# Fitting an antibody to a DUF551 protein

A tryptophan on one of the target's strands anchors this site, where antibody loops meet both its ring and its backbone. The target is a DUF551 domain-containing protein from Morganellaceae, and the binder is an antibody Fv. Nothing here is measured in an assay: every structure and binding effect is a model's prediction.

Target: MQGANWVKCSEKNPERVKFILFYAGGETHAGWMLEEGCGFYSIKISKWFDYSDVTYWCDLPLPPTPEGE

Starting antibody: VH: QVQLLQSGAELVRPGASVTLSCKASGYNFALYPTHWVKQTPVRGLDWIGAFIPFVDDTASNQKVKGRAILTADKSSSTAYMELRSLTSEDSAVYYCTRPGGKPSDIVWGTGTTVTVSS VL: DVLMTQTPLSLPVSLGGQASISCRSSQSLLLGDGYLVLEWYLQKPGQSPKLLIYKGSNRLSGVPDRFSGSGSGTDFTLKISRVETEDLGVYYCFQDLQLPWTFGGGTKLEIK

Predicted structure:
């Protein structure tokens, strides 16, 4: 049904200092949240976003499962 | 209190190298990139590069690639910039700065004046 | 690299007068939803740069409302009404939309 399980920041915050995907400035970013209320760092543009400018986040996809035994 | 304390003024000869330090206090150094900015009267403010402790990696301006080496010591919360093969064009004030999540969280260092003369 | 062109280089004004500083970027500083990645700094003599305006028009707490930022994706203006001696220094526009960070060339605000 959905490609990613986006979570609203207003409903639940990500774990601190964990690699995630987040949505800010109309774009998807990879990075992390520092602490609740502090900010999110985008690796893509090497920039902090204020906590209030980030609306959604999701966990990174699990790694592919190796085929075989 | 968040602070960035920079090393003292340097007088160096052309062709030499210098290492500038930027000691962070009042925050977790390992969670924030530290940037370096050069200032001269003619060119104003020029970005040199950044050290990103969380991924243990750097980015640098192509204009200074190979001459500016950015490192850090996380245990002492200190960022370092080594400038190699100095010329008179490297005479400047050098700042370290650390943006944070809120715009008000940005911190600038005190600046280090480097003078390159014969 | 994003080229930031700032004018004028020197801006003499009378105390109580108005100043207007222009900055132009070589490419749009807008993210996909209109988030503007443009800031204004003031550097007073002997001090480090100090952030005044972010997102093109948002004043930091403690910055007087006589400072006003405006602009589009590539053309930006900082206006200072009722100029005071504490406003003197060099103003820079700045973008961190992409590396390298780039600054305008600076505008020195000084009293006539």
């Amino acid at each position: 049904m959905q490609g990613a399980n986006w979570v609203k920041c207003s409903e639940k915050n990500p774990e601190r200092v964990k690699f995630i995907l987040f949505y800010a400035g109309g774009e998807t970013h990879a990075g992390w949240m520092l602490e609740e209320g502090c900010g999110f760092y985008s690796i893509k543009i090497s920039k902090w976003f204020d906590y209030s400018d980030v609306t959604y986040w999701c966990d990174l996809p699990l790694p592919p499962t190796p085929e075989g035994e | 209190q968040v602070q960035l304390l920079q090393s003292g003024a340097e007088l160096v000869r052309p062709g030499a190298s210098v290492t500038l330090s930027c000691k962070a206090s009042g925050y977790n150094f390992a969670l924030y990139p530290t940037h370096w900015v050069k200032q001269t009267p003619v060119r104003g403010l020029d970005w040199i590069g950044a050290f990103i402790p969380f991924v243990d990696d750097t980015a640098s301006n192509q204009k200074v690639k190979g001459r500016a080496i950015l490192t850090a010591d996380k245990s002492s919360s200190t960022a370092y910039m080594e400038l190699r093969s100095l010329t008179s064009e490297d005479s400047a004030v050098y700042y370290c700065t650390r943006p944070g999540g809120k715009p008000s969280d940005i911190v600038w260092g005190t600046g280090t004046t480097v003078t390159v003369s014969s | 690299d994003v080229l930031m062109t700032q004018t004028p280089l020197s801006l003499p004004v009378s105390l109580g007068g108005q100043a207007s500083i222009s900055c132009r970027s070589s490419q749009s500083l807008l993210l996909g939803d209109g988030y503007l990645v443009l800031e204004w700094y003031l550097q007073k003599p002997g001090q480090s740069p100090k952030l005044l305006i972010y997102k093109g028009s948002n004043r930091l707490s403690g910055v007087p409302d006589r400072f006003s930022g405006s602009g589009s994706g590539t053309d930006f203006t900082l206006k200072i009404s009722r100029v005071e001696t504490e406003d003197l220094g060099v103003y820079y526009c700045f973008q961190d939309l992409q590396l390298p960070w780039t600054f305008g060339g600076g505008t020195k605000l000084e009293i006539k």

HC and LC mark the antibody's heavy and light chains, each numbered sequentially. Residues without a chain label, such as that tryptophan, W48, belong to the target. Each mutant is made from and compared with the incumbent, the best design so far.

## The surface around W48

Q: What does HC G101->P do in CDR-H3?

A: It is predicted to improve binding and becomes the incumbent. Glycine offers only a backbone hydrogen bond to D50. Proline keeps that bond and lays its ring against L34, C38, G39 and W48, probably filling nonpolar space while stiffening the loop.

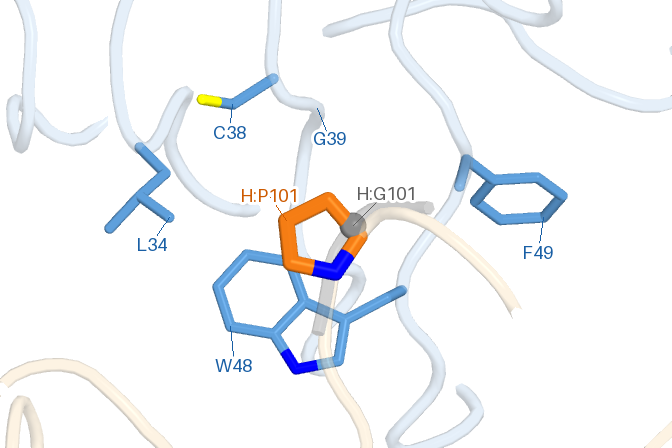
HC G101->P, with the old residue in gray, the new in orange, and target L34, C38, G39, W48 and F49 in blue. These views use one predicted model apiece and draw its polar contacts as dashes; the text goes by what most predictions agree on, which may be fewer bonds.

Q: How does HC P33->L/HC P101->V fare?

A: It ranks far worse and is dropped. In the incumbent, both prolines touch W48, and HC P33 also meets Y41. The mutant cannot be placed reliably on the target, so its contacts are unknown. The compact rings may matter for fit, but neither substitution can be blamed alone.

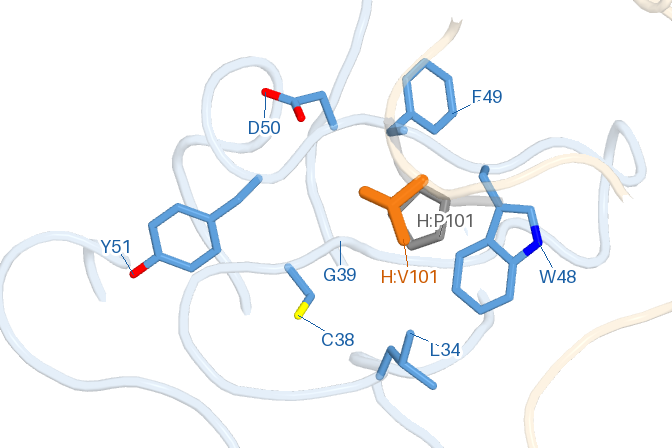
HC P101->V near target L34, C38, G39, W48 and D50.

## From W32 and S46 to D53

Q: What follows from HC I52->D/LC W101->H?

A: Predicted affinity increases, and both substitutions are kept. In CDR-H2, isoleucine only grazes W32, Y41 and S46, whereas aspartate rests against W32. In CDR-L3, tryptophan merely brushes S46, while the smaller histidine sits against it and hydrogen-bonds to the I45 backbone.

Neighbors shift too. HC H35 gains S46, HC V55 gains I43 and LC L99 gains I45, while HC F54 loses F19, LC L31 loses F49 and HC P101 loses its bond to D50. A closer fit along I43 to S46 may outweigh these losses, though the credit belongs to the pair.

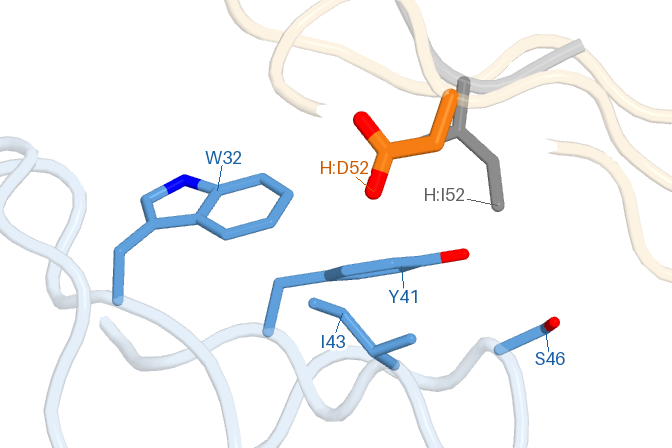
HC I52->D with target W32, Y41, I43 and S46.

Q: Does LC K55->H, in CDR-L2, alter the ranking?

A: It ranks about the same, so lysine stays. Lysine forms a salt bridge with D53, whereas histidine makes no lasting contact, and HC V55 also loses I43. Perhaps water competes for these charges, leaving the bridge little net value.

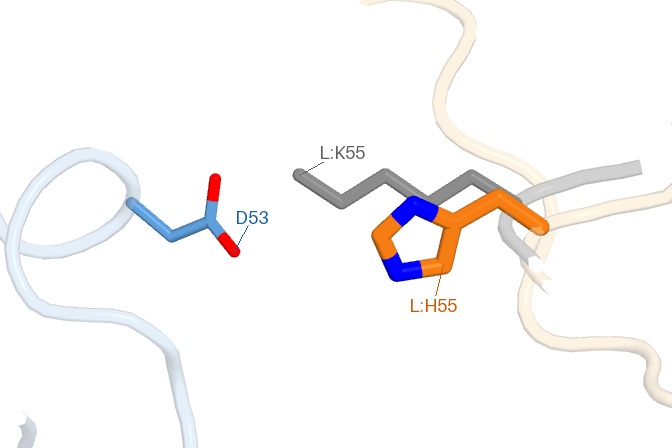
LC K55->H beside target D53.

## The aromatic patch and the CDR3 loops

Q: What is the effect of HC P33->L/HC V55->Y?

A: The pair is predicted to destabilize the complex greatly and is discarded. Leucine keeps Y41 but trades W48 for W32, and tyrosine meets F19 and W32 where valine met I43. HC H35 loses S46 and HC F54 loses W32, although CDR-L1 gains contact with G25 and K47.

The larger side chains may crowd the area around W32. HC P33->L is common to this mutant and the earlier steep drop, which makes it a suspect, but it is never tested alone.

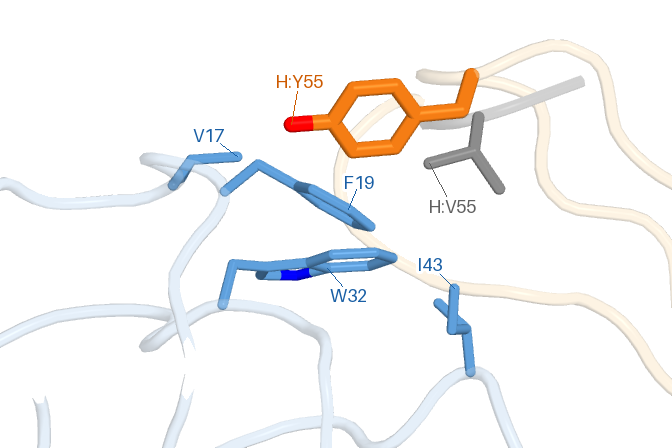
HC V55->Y with target V17, F19, W32 and I43.

Q: What about HC I106->Y, in CDR-H3?

A: Predicted binding is essentially unchanged, and the incumbent stands. Neither side chain holds a contact with the target, which probably explains the indifference. HC V55 picks up F19 without evident benefit.

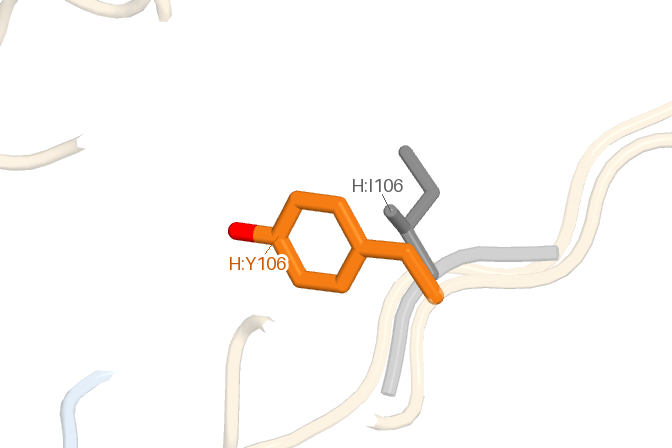
HC I106->Y, with no target residue near enough to show.

Q: Where does HC F54->V/LC L99->W land?

A: It ranks level with the incumbent and is not adopted. Valine reaches V17 and W32 as phenylalanine does. Tryptophan keeps leucine's contact with I45 and adds a hydrogen bond to S46, while HC P33 gains W32 and HC W47 gains S46. Extra contacts evidently need not raise predicted affinity.

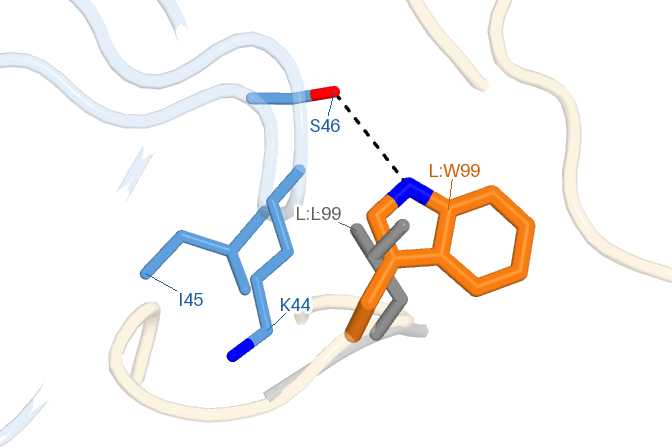
LC L99->W alongside target K44, I45 and S46.

## The G25 loop

Q: How does the complex respond to LC L31->D/LC Y35->N, in CDR-L1?

A: This mutant is predicted to bind more tightly and takes over as incumbent. Aspartate lies against G25 as leucine did, while asparagine gives up tyrosine's hydrogen bond to D53 and only skims that residue. LC G32 gains a backbone hydrogen bond with G25, HC P33 gains W32, and HC V55 moves from I43 to F19.

Glycine leaves the target's backbone accessible, and smaller polar residues may help CDR-L1 settle against it. The two substitutions' shares cannot be separated.

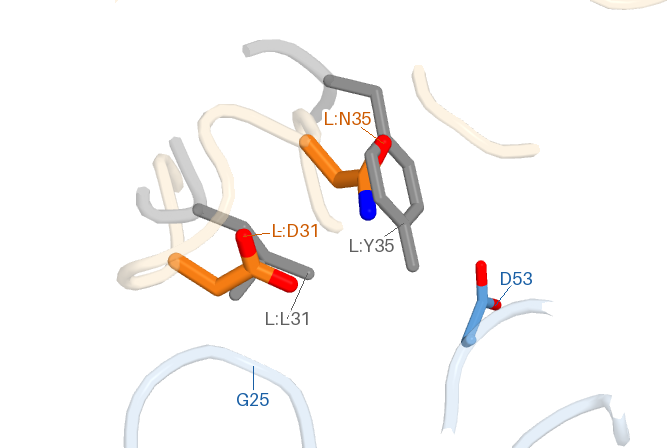
LC L31->D/LC Y35->N with target G25 and D53.

## CDR-H2 and CDR-H3

Q: What comes of HC D57->L/HC I106->L?

A: Predicted affinity holds steady, and neither substitution is kept. HC L57 reaches I43, which aspartate does not engage, while HC L106 stays clear of the target like the isoleucine before it. The added nonpolar contact may be too peripheral to matter.

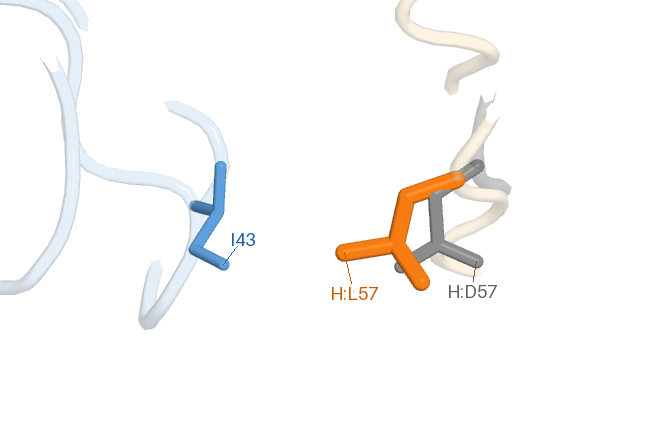
HC D57->L next to target I43.

Q: How does HC F54->L/HC P99->S compare?

A: It ranks about equal, leaving the incumbent in place. Leucine preserves the contacts with V17 and W32. Serine loses proline's packing against W48 but retains the hydrogen bond to it, which comes from the antibody's backbone and so can survive a change of side chain.

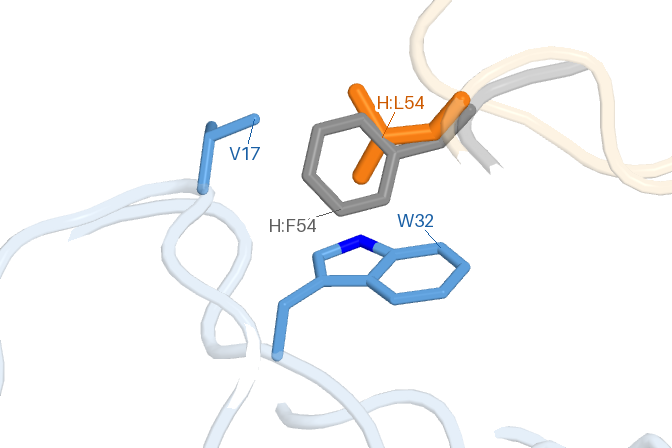
HC F54->L facing target V17 and W32.

Q: And HC F54->M?

A: Predicted binding is much the same, so phenylalanine remains. Flexible methionine covers V17 and W32 and also reaches F19. This patch seems to accept nonpolar surface without requiring an aromatic ring.

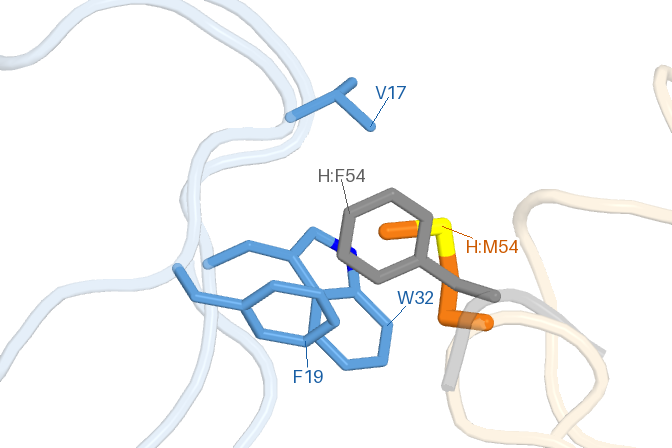
HC F54->M among target V17, F19 and W32.

Q: What happens with HC P99->S/HC I106->L?

A: The ranking hardly moves, and the pair is set aside. Serine again keeps the backbone bond to W48 without the ring's packing, and HC position 106 remains out of contact. Proline's packing here appears dispensable.

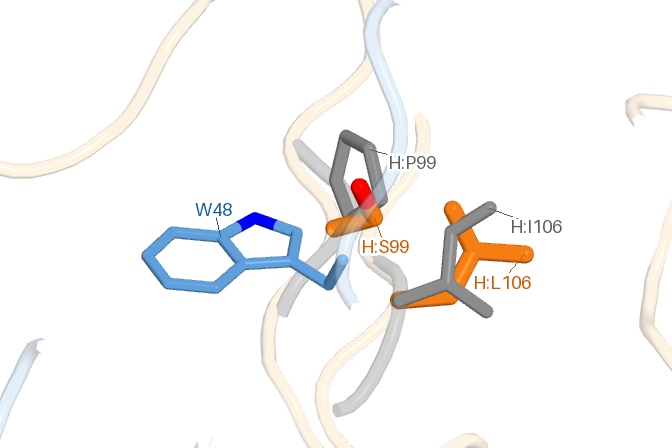
HC P99->S/HC I106->L with target W48.

Q: What does HC D57->L do by itself?

A: It leaves predicted affinity about where it was and is not retained. Leucine only brushes I43, where aspartate has no contact, and HC P33 loses W32. Removing this negative charge seems to matter little.

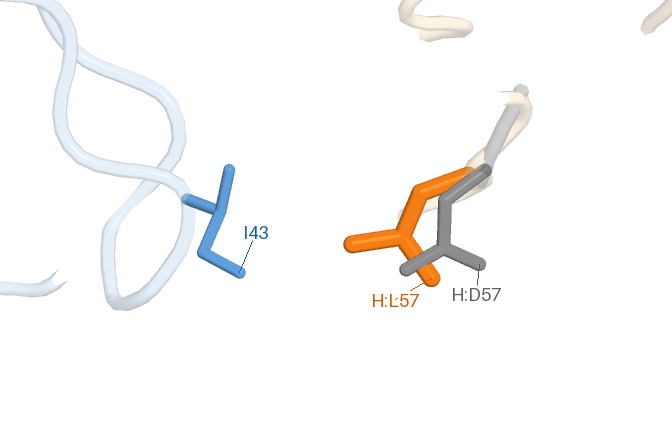
HC D57->L near target I43.

Q: How do the two combine in HC D57->L/HC P99->S?

A: The complex is predicted to be about as stable, so the incumbent continues. Leucine grazes I43, and serine preserves only the backbone bond to W48. HC K102 gains packing against D50 while HC P33 loses W32, with no clear net effect.

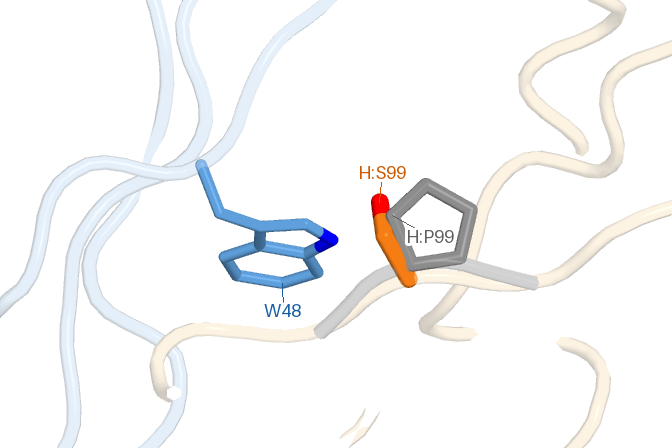
HC P99->S beside target W48.

Q: What does HC F54->L show alone?

A: It ranks on a par with the incumbent and is not carried forward. Leucine touches V17 and W32 just as phenylalanine does. This suggests that its earlier pairing with HC P99->S hides no large opposing effects.

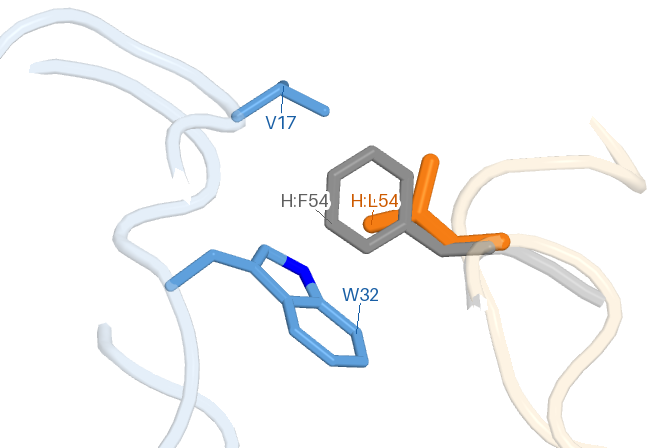
HC F54->L with target V17 and W32.

Q: What results from HC V55->I/HC D57->L?

A: Predicted binding stays similar, and the incumbent is retained. Isoleucine meets I43 in place of valine's F19, leucine joins it at I43, and HC P33 loses W32. Nonpolar contact seems to be redistributed without a better overall fit.

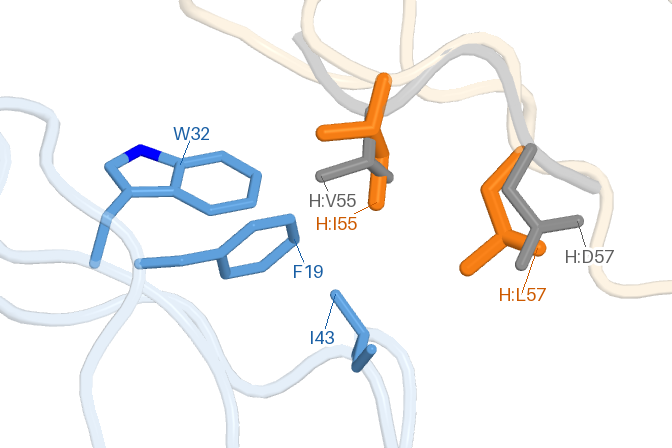
HC V55->I/HC D57->L with target F19, W32 and I43.

## The whole interface

The best design carries HC I52->D/HC G101->P/LC L31->D/LC Y35->N/LC W101->H. It ranks far better than the starting antibody, and its interface is modelled with confidence.

Final antibody: VH: QVQLLQSGAELVRPGASVTLSCKASGYNFALYPTHWVKQTPVRGLDWIGAFDPFVDDTASNQKVKGRAILTADKSSSTAYMELRSLTSEDSAVYYCTRPGPKPSDIVWGTGTTVTVSS VL: DVLMTQTPLSLPVSLGGQASISCRSSQSLLDGDGNLVLEWYLQKPGQSPKLLIYKGSNRLSGVPDRFSGSGSGTDFTLKISRVETEDLGVYYCFQDLQLPHTFGGGTKLEIK

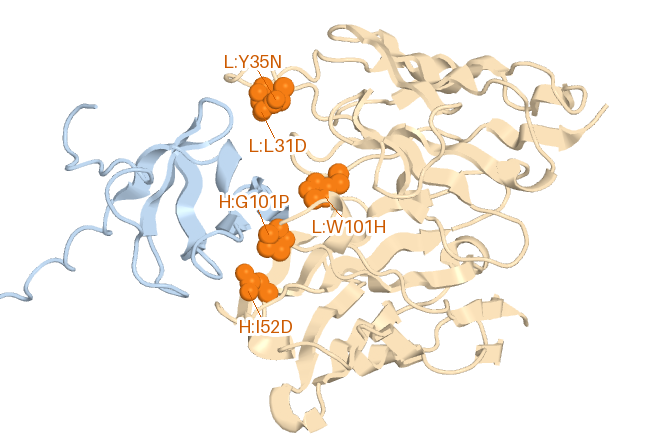
The final complex, with the target in pale blue, the antibody in pale orange and the changed side chains as orange spheres.

The predictions favor close nonpolar cover around W48 and L34, supplied by HC L31, HC Y32, HC P33 and HC P101. Proline at HC 101 has the clearest support, since its benefit appears in isolation. HC 99 bonds to W48 through its backbone as either proline or serine. Beside V17 and W32, HC 54 accepts several hydrophobic side chains, with HC D52 nearby.

On the light chain, the predictions favor modest polar side chains near the target's backbone: LC H101 at I45 and S46, tested together with HC D52, and the LC D31 and LC N35 pair in the loop facing G25. Salt bridges join LC D96 to K47, HC K102 to D50 and LC K55 to D53, though the last appears expendable.

The combinations to avoid are leucine at HC 33 with either valine at HC 101 or tyrosine at HC 55. The hydrophobic substitutions tried at HC 57 and HC 106 bring no predicted gain.